# Redesigning a nanobody against an Aquibium secretion chaperone

The target, a type III secretion system chaperone from Aquibium or one domain of it: MSNAHHLFSILAEAAGDRSLSLGRDGQASIPIGRDLTVHVTQVDDRALELSVRIPQLDRPDRAAMIEILEVNAAASPREAGSLALDGHEVIYRERWIAGDMRPDVAGRRYDALMALARRWRGGGAADLLERARRRREADARPPAWSEEPPLDEDGEPVNAEPVMIRI

The starting binder, a 116-residue nanobody: EVQLVESGGGLVQAGGSLRLFCAASGFTLKGLNVAWLRQAPGKRREWVALISKEYGDLYADSVKDRFTISRDNAKNTVSLQMNSLKPEDTAIYFCARYFILAGFLWGQGTQVTVSS

Modelled complex:
Amino acid sequence: MSNAHHLFSILAEAAGDRSLSLGRDGQASIPIGRDLTVHVTQVDDRALELSVRIPQLDRPDRAAMIEILEVNAAASPREAGSLALDGHEVIYRERWIAGDMRPDVAGRRYDALMALARRWRGGGAADLLERARRRREADARPPAWSEEPPLDEDGEPVNAEPVMIRI
Amino acid sequence: EVQLVESGGGLVQAGGSLRLFCAASGFTLKGLNVAWLRQAPGKRREWVALISKEYGDLYADSVKDRFTISRDNAKNTVSLQMNSLKPEDTAIYFCARYFILAGFLWGQGTQVTVSS
Repeated sequence: MSNAHHLFSILAEAAGDRSLSLGRDGQASIPIGRDLTVHVTQVDDRALELSVRIPQLDRPDRAAMIEILEVNAAASPREAGSLALDGHEVIYRERWIAGDMRPDVAGRRYDALMALARRWRGGGAADLLERARRRREADARPPAWSEEPPLDEDGEPVNAEPVMIRI
Repeated sequence: EVQLVESGGGLVQAGGSLRLFCAASGFTLKGLNVAWLRQAPGKRREWVALISKEYGDLYADSVKDRFTISRDNAKNTVSLQMNSLKPEDTAIYFCARYFILAGFLWGQGTQVTVSS
């Protein structure tokens, strides 16, 4: 009888399977083809959270985490979701609110979620990891000052290390 | 009630400094990931800094070496020291508990205006 259960029925119709139901624990899984699962969690009596795992991004290192932050910050106002870290797992998630999801809107939002999820699991994850790789390589380069020591007024290097040799 | 409240915004000259504060009530910030984000009129929201146990302190490229995020567990606050401010830094600044979507874990924002 909750608004979230009614919202789930709208989602089930958008997914093309009216037999889907939200479990007693407020959870469901919607398999999409062979390689994708939409996880649904009831977050309160008016809202569902839909998420898709992006396992290529799991256990992000520092550089990948920065790229995830950049993606989330750059997200269009029209995008309904964002990347999130659940423990060490990366998910793409969005929230559906009762009252916002008429059936025609829900159908379009579901199709957009499917397209986004496939893009992330394919080229999107690869592109993010490539940007993270470039960031790691740039961070590994020594600072310019370490290769060209600063010069004093006479053009002599500052902080040459003869002090340690003298001792 | 669980809240995040930003403060410390204002008008500052280019090249100046400003310190923002994010205070939590109803829960403890210690050990949590806390981010600063900003949004200028007509522009996309952008992340600014993240204080994190797992990843350390992270900064957007546009503010790296100018901004410093820090945590004060005794005061239950996170702060953002902003140095060498530029007109491009003009925005509403928000603090948020990162990686948890929910409106009530975002603050109301504090305006920072940098005049040339």

The site on the target has two parts. Helices supply Arg62, Met65, Ile66, Ile68, Leu69, Glu70, Asn72, Ala73 and Ala74, a largely hydrophobic stretch with polar interruptions. Strands add Ser82, Leu83, Ala84, Leu85 and Arg93. Numbering runs sequentially along each chain and follows no antibody scheme.

At the outset, the binder's framework residue Trp47 rests against the target's Leu69 and Glu70. From CDR2, Leu50 meets Leu69, while Tyr55, Asp57 and Leu58 gather around Arg62. CDR3 contributes Tyr98, beside Leu69 and Asn72.

Every structure and binding effect here is computed rather than measured. Each mutant is built from and compared with the template, meaning the best design so far.

## D57E

D57E is predicted to leave binding about as it is. The binder's Asp57 hydrogen-bonds to the target's Arg62 through its backbone, whereas Glu57 only grazes that arginine. Meanwhile, Ile100 in CDR3 picks up contact with the target's Ala84. The longer acid offers no evident advantage, so Asp57 stays.

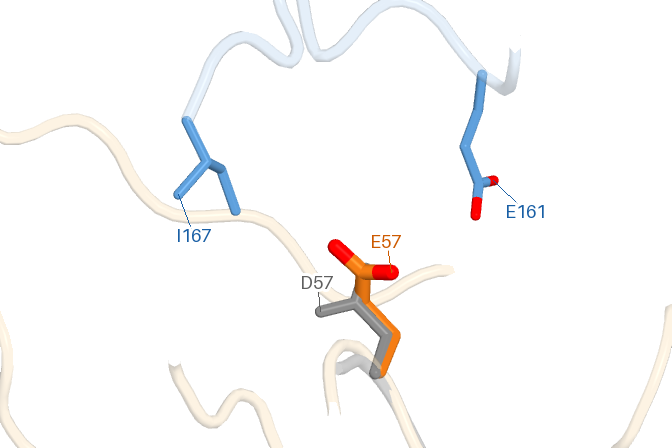
D57E near the target's Glu161 and Ile167, with the old binder laid onto the new pose, the old side chain gray, the new one orange and target residues blue. These views use one predicted model apiece and draw its polar contacts as dashes; the discussion ignores those that don't recur across predictions.

## Y55I/Y98V

With Y55I/Y98V, the nanobody is likely a poorer binder than the template. The binder's Tyr55 lies along target residues Pro60, Asp61, Arg62 and Met65, hydrogen-bonding to the first and third. Tyr98 touches Leu69 and hydrogen-bonds to Asn72. Both replacements are smaller and lack a hydroxyl, but the mutant cannot be placed reliably on the target, so neither change can be singled out. Both tyrosines remain.

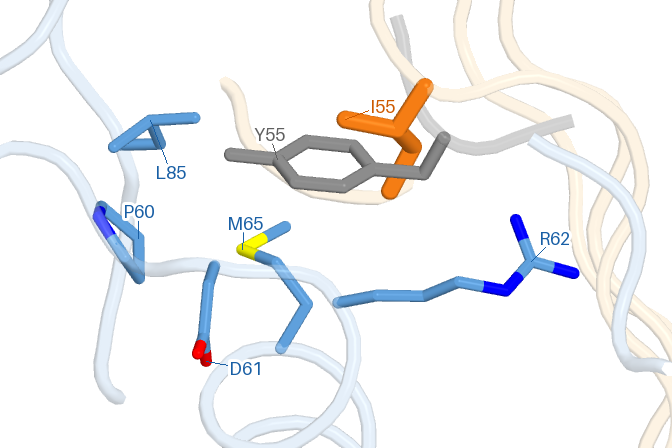
Y55I with the target's Pro60, Asp61, Arg62, Met65 and Leu85.

## G56D/Y98E

For G56D/Y98E, predicted affinity is roughly level with the template. Neither new acid holds on to the target, so Tyr98's contacts with Leu69 and Asn72 disappear, as does Gly56's faint touch on Arg62. The binder's Tyr55 also loosens from Asp61 and Arg62. Its Phe99 moves against Asn72, which may partly compensate. The template is unchanged.

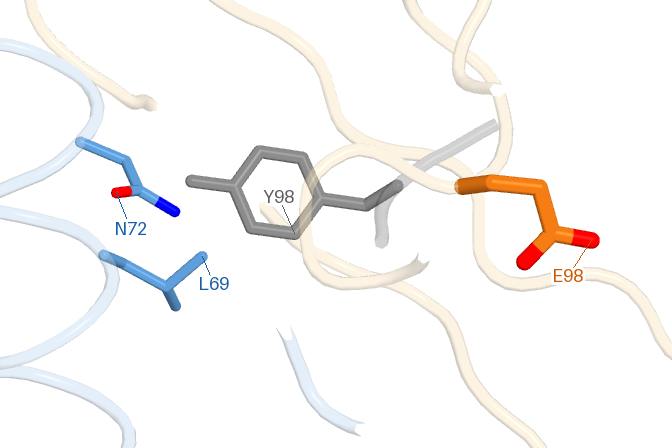
Y98E with the target's Leu69 and Asn72.

## G56P/Y98E

G56P/Y98E should make little difference to predicted binding. Again, neither new residue keeps a target contact. The binder shifts, and its Tyr55 and Asp57 both lose their backbone hydrogen bonds to the target's Arg62. Two mutants have now given up Tyr98 at little cost, suggesting that its ring is not essential. Neither is carried forward.

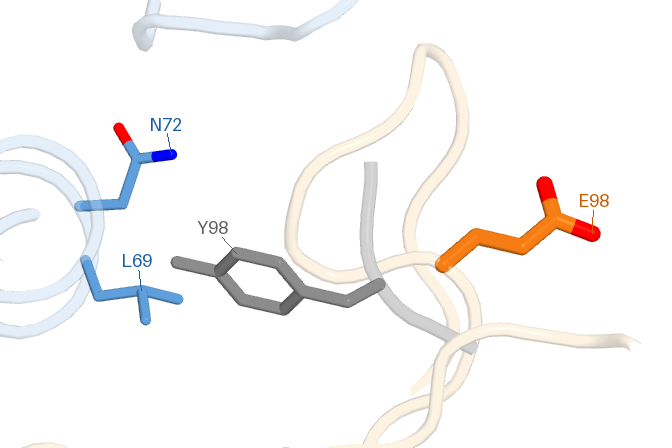
Y98E, from the G56P/Y98E mutant, with the target's Leu69 and Asn72.

## V34I/I100G

V34I/I100G likely makes a better binder than the template. Position 34 in CDR1 stays off the target with either side chain. Ile100 has no lasting contact either, but Gly100 hydrogen-bonds through its backbone to the target's Arg93. The binder's Phe99 also gains Ile68, and its Phe104 gains Ser82.

Trading a branched side chain for flexible glycine may let CDR3 settle closer to the strands, although V34I could contribute from within the fold. Both changes enter the template.

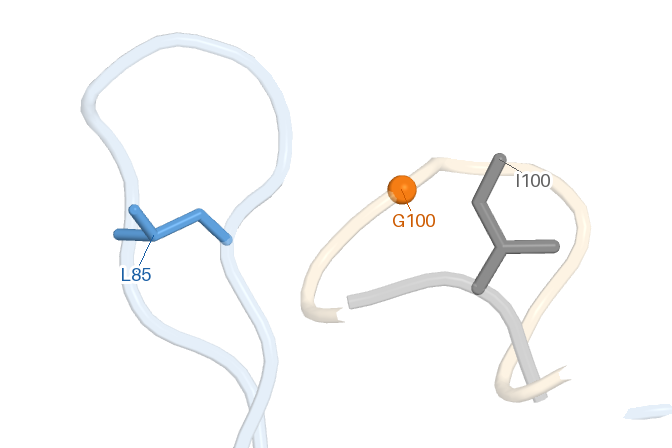
I100G with the target's Leu85.

## L50G/E54I

L50G/E54I brings a large predicted loss of affinity. Glycine removes the binder's hydrophobic contact between Leu50 and the target's Leu69, and isoleucine cannot make Glu54's hydrogen bond to His88. The pose shifts, costing Trp47 its hydrogen bond to Glu70 and separating Leu58 from Met65 and Phe99 from Ile68. Either lost CDR2 contact could have been steadying the rest. The mutant is set aside.

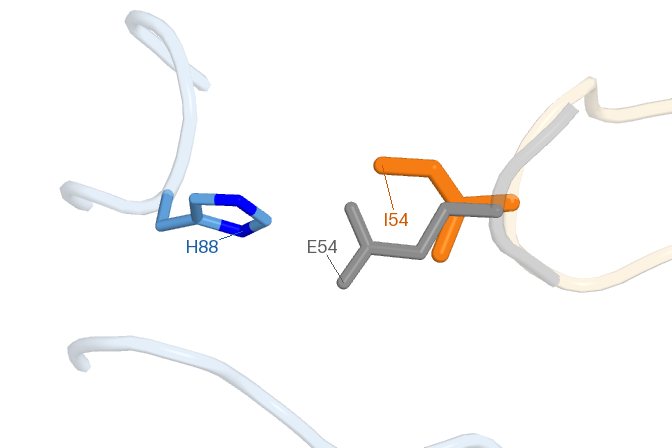
E54I with the target's His88.

## D57L/L58T/G100V

The modelled effect of D57L/L58T/G100V is to weaken binding. Leu57 lacks Asp57's backbone hydrogen bond to the target's Arg62. Thr58 supplies its own bond to Arg62 and still touches Ile66, but no longer covers Met65 as leucine does. Val100 gives up glycine's bond to Arg93 and only brushes that residue and Leu85.

The binder's framework also loses its Trp47 hydrogen bond to Glu70 and its Asp61 salt bridge to Arg135. One new polar contact apparently cannot repay these losses, and the template stands.

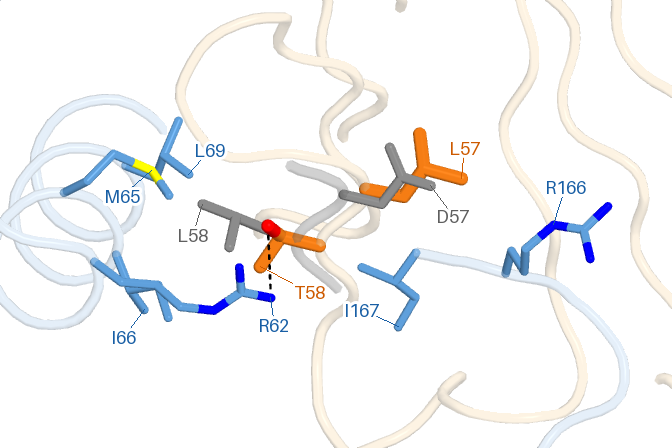
L58T and D57L with target residues including Arg62, Met65, Ile66 and Leu69.

## Y55H/G103D/F104H

The Y55H/G103D/F104H mutant is likely on par with the template. His55, another ring with polar atoms, preserves tyrosine's hydrogen bonds to the target's Pro60 and Arg62 and still lies against Met65. Asp103 turns glycine's faint contact with Arg93 into a salt bridge, while His104 loses phenylalanine's contact with Ser82. Gain and loss may cancel, or each may be small. None of these changes is kept.

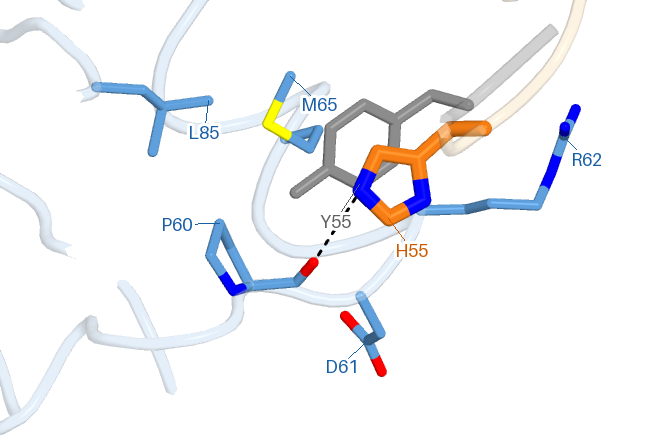
Y55H with the target's Pro60, Asp61, Arg62, Met65 and Leu85.

## E54N/F99M/G100W

Predicted affinity falls with E54N/F99M/G100W. The binder's Phe99 occupies a hydrophobic patch formed by the target's Met65, Ile68, Leu69, Leu83, Ala84 and Leu85, and Met99 does not stay there. Bulky Trp100 leans on Leu85 and Asp86 but lacks glycine's bond to Arg93. Asn54 loses the bond to His88, and in the shifted pose Phe104 leaves Ser82. Vacating the patch is a plausible cause, though the other changes may share in it. The template stays.

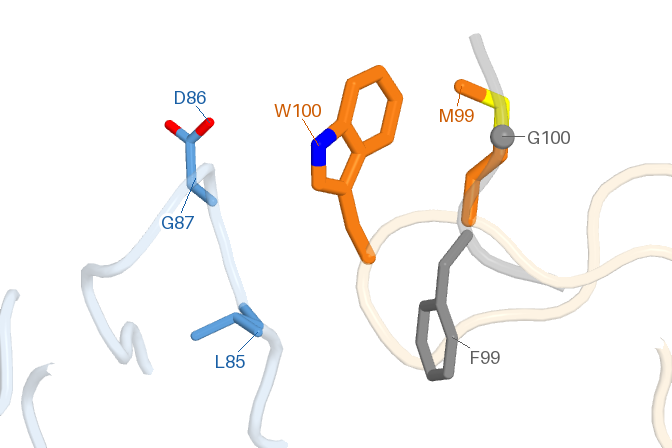
F99M and G100W with the target's Leu85, Asp86 and Gly87, the old binder laid onto the new pose.

## L50V/Y55K/L101Y

L50V/Y55K/L101Y is expected to weaken binding sharply. In the template, Leu50 touches the target's Leu69, Tyr55 spans Pro60 to Met65, and Leu101 rests against Asp86. No dependable arrangement of the complex emerges for the mutant. Valine may be too short, or lysine's positive charge unwelcome near Arg62, but there are no new contacts to settle the matter. All three changes are dropped.

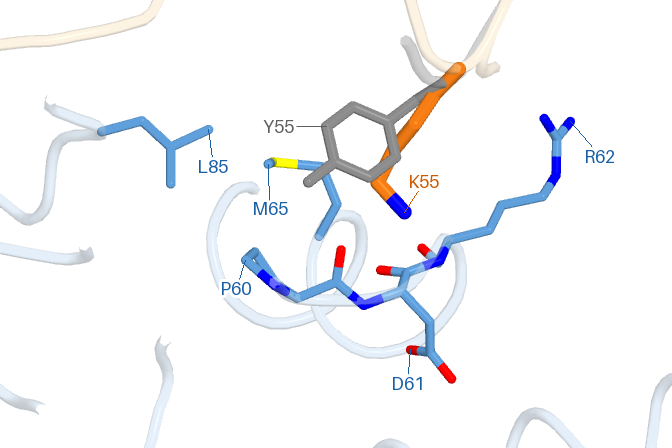
Y55K with the target's Pro60, Asp61, Arg62, Met65 and Leu85, the mutant laid onto the template's pose.

## L32N/Y55I/F99D

L32N/Y55I/F99D is likely a stronger binder than the template. Position 32 remains away from the target. Ile55 keeps only Met65 from tyrosine's contacts, and Asp99 leaves phenylalanine's hydrophobic patch to form a salt bridge with the target's Arg93.

As the pose shifts, the binder's Leu101 moves onto Met65 and Ile68, and framework Leu37 reaches Ala73. Trp47 loses its bond to Glu70, Leu58 leaves Met65, and Phe104 leaves Ser82. Leu101 seems to inherit part of Phe99's job, so the patch may need a hydrophobic occupant without needing it at position 99. No single change can claim the gain, and all three join the template.

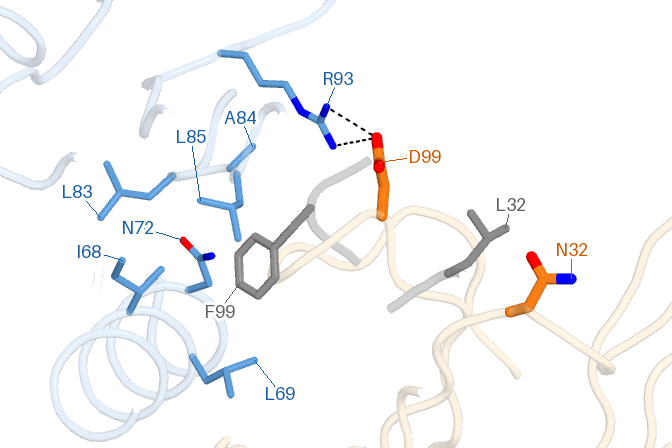
F99D and L32N with target residues including Ile68, Leu69, Leu85 and Arg93.

## G103F

G103F yields a predicted gain in affinity. Gly103 has no stable contact in this template, while Phe103 lays its ring across the target's Leu69, Asn72 and Ala73. The binder's Trp47 also reaches Ala73, and Ile55 gains both close contact and a backbone hydrogen bond with Arg62. In exchange, Asp57 and Leu58 release Arg62, and Asp61 loses its salt bridge to Arg135.

Because this change comes alone, it earns the credit, probably by covering a largely nonpolar helix surface that glycine leaves open. Phe103 becomes part of the template.

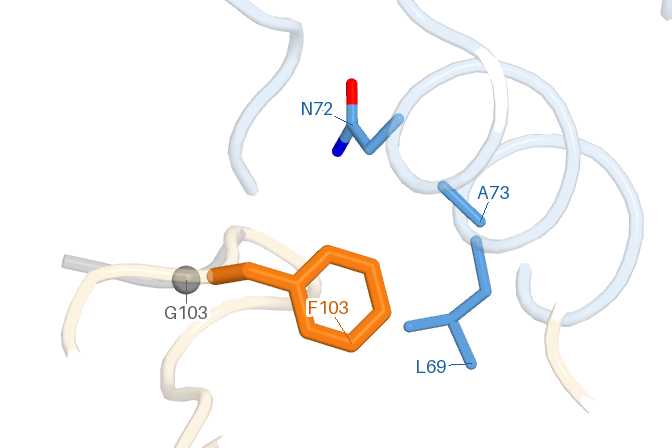
G103F with the target's Leu69, Asn72 and Ala73.

## A102I

On its own, A102I weakens predicted binding. The binder's Ala102 sits lightly among the target's Asn72, Ser82, Leu83, Ala84 and Arg93, and Ile102 presses against Ala84 and Arg93. Closer contact does not explain a loss by itself, but a branched side chain may crowd this spot between helix and strands. Alanine is retained.

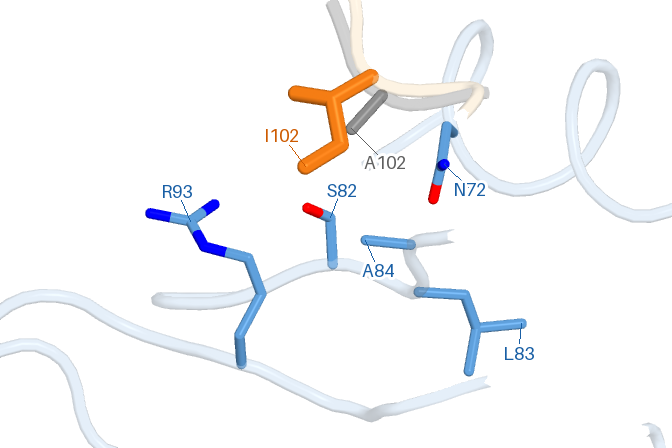
A102I with the target's Asn72, Ser82, Leu83, Ala84 and Arg93.

## L29V/K53N

L29V/K53N likely binds about as well as the template. Neither binder position engages the target before or after, so trimming a leucine in CDR1 and removing a charge in CDR2 seem to pass unnoticed. The template carries on unchanged.

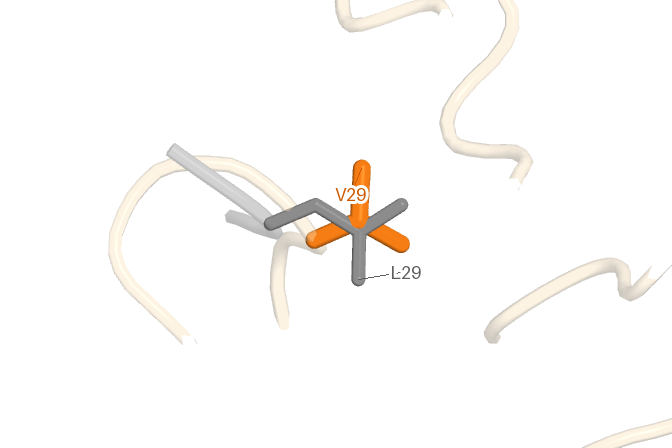
L29V, with no target residue close enough to be drawn.

## L58I/G100S/F103D

L58I/G100S/F103D comes with a predicted drop in affinity. Ile58 adds the target's Arg62 and Met65 to leucine's contact with Ile66. Ser100 preserves the backbone-to-backbone hydrogen bond that Gly100 now makes with Leu85, and also touches Asp86. Asp103, however, abandons Leu69, Asn72 and Ala73.

The shifted binder gains hydrogen bonds from Arg45 to Asn72 and Trp47 to Glu70, and Leu50 meets Met65. Yet Arg44 leaves Ala74, Leu101 leaves Met65, and Ile55 loses its bond to Arg62. Removing the ring is the leading suspect, given what G103F does alone. Aspartate was tolerated here earlier, but then it replaced only glycine. The mutant is not adopted.

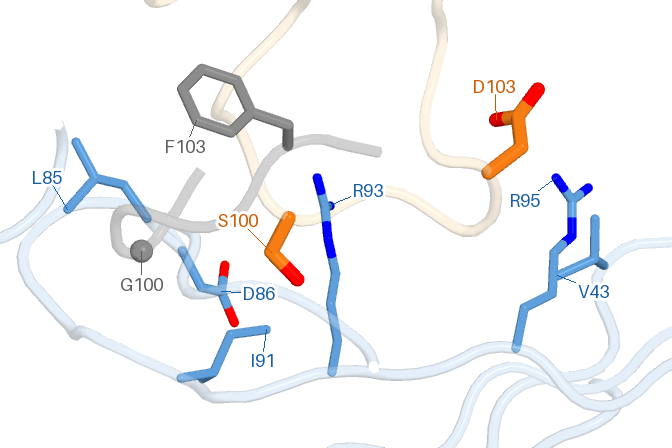
G100S and F103D with target residues including Val43, Leu85, Asp86 and Arg95, the old binder laid onto the new pose.

## Y59F/L101H

Y59F/L101H is predicted to weaken binding severely. The binder's Tyr59 has no persistent target contact, but Leu101 nestles among Met65, Ile68, Leu69 and Leu85 and hydrogen-bonds to Asn72 through its backbone. The mutant finds no trustworthy position on the target. Putting polar histidine into that hydrophobic patch is the likelier cause, though an indirect effect of Y59F cannot be excluded. The template is kept.

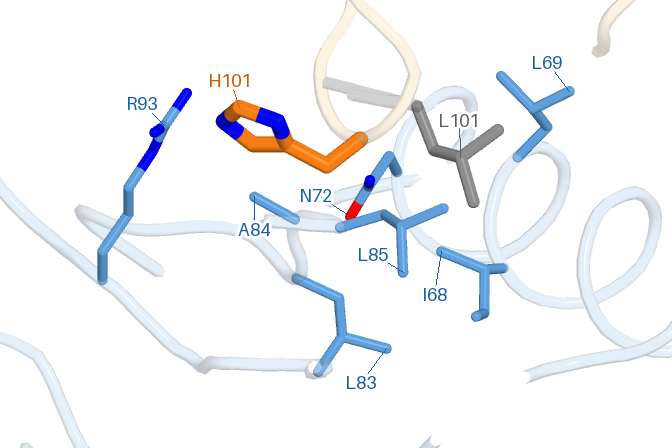
L101H with target residues including Ile68, Leu69, Asn72 and Leu85, the mutant laid onto the template's pose.

## T28S/G31S/F104E

With T28S/G31S/F104E, the binder is likely a match for the template. The two CDR1 positions stay clear of the target. Phe104 is no longer engaged either, and Glu104 only skims the target's Arg93, without forming a salt bridge. The binder's Trp47 slips off Ala73 at little apparent cost. These changes are left behind.

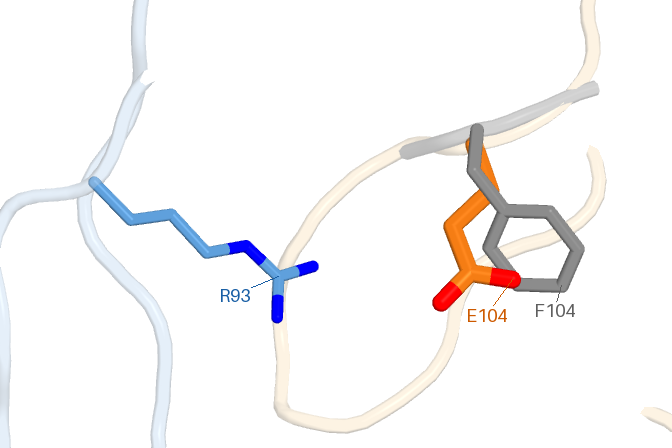
F104E with the target's Arg93.

## The final design

The best design is the template established by G103F. It carries L32N/V34I/Y55I/F99D/I100G/G103F and is predicted to bind far better than the starting nanobody, with a confidently modelled interface.

Its sequence: EVQLVESGGGLVQAGGSLRLFCAASGFTLKGNNIAWLRQAPGKRREWVALISKEIGDLYADSVKDRFTISRDNAKNTVSLQMNSLKPEDTAIYFCARYDGLAFFLWGQGTQVTVSS

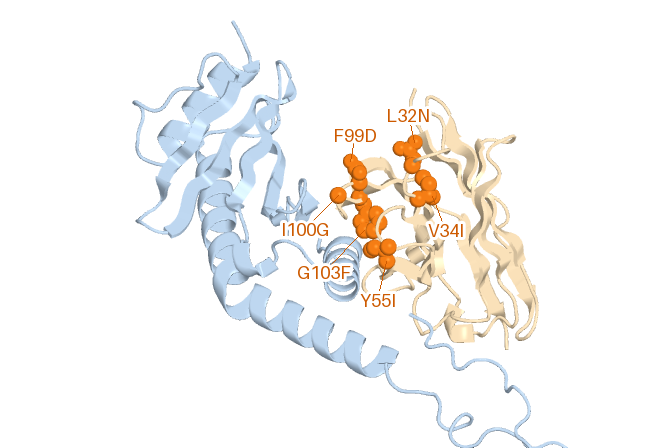
The whole final complex, with the target pale blue, the binder pale orange and side chains that differ from the start as orange spheres.

## What this target wants

The predictions favor hydrophobic cover for the target's helical face, led by CDR3. Leucine at binder position 101 fills the patch of Met65, Ile68, Leu69 and Leu85. An aromatic ring at 103 covers Leu69, Asn72 and Ala73, the one improvement traced to a single change. Small neighbors appear to suit the loop: alanine at 102, and glycine at 100, whose backbone pairs with Leu85. Tyr98 adds contact with Leu69 but looked replaceable in the starting design.

In CDR2, Ile55 and Leu58 supply nonpolar contact with Ile66, and Ile55 also reaches Met65 and hydrogen-bonds to Arg62 through its backbone. Ile55 is favored only in company, since it succeeds with L32N/F99D and loses with Y98V. The framework completes the interface, with Trp47 against Ile66, Glu70 and Ala73, and Leu37, Arg44 and Arg45 around Ala73 and Ala74.

The predictions argue against extra bulk at 102 and, less directly, against bulk at 100, a polar residue at 101, or trading the ring at 103 for an acid. Both mutants that shrink Leu50 fare very badly, though each carries other changes. Added salt bridges and hydrogen bonds are no guarantee of better predicted binding when they come at the price of hydrophobic cover.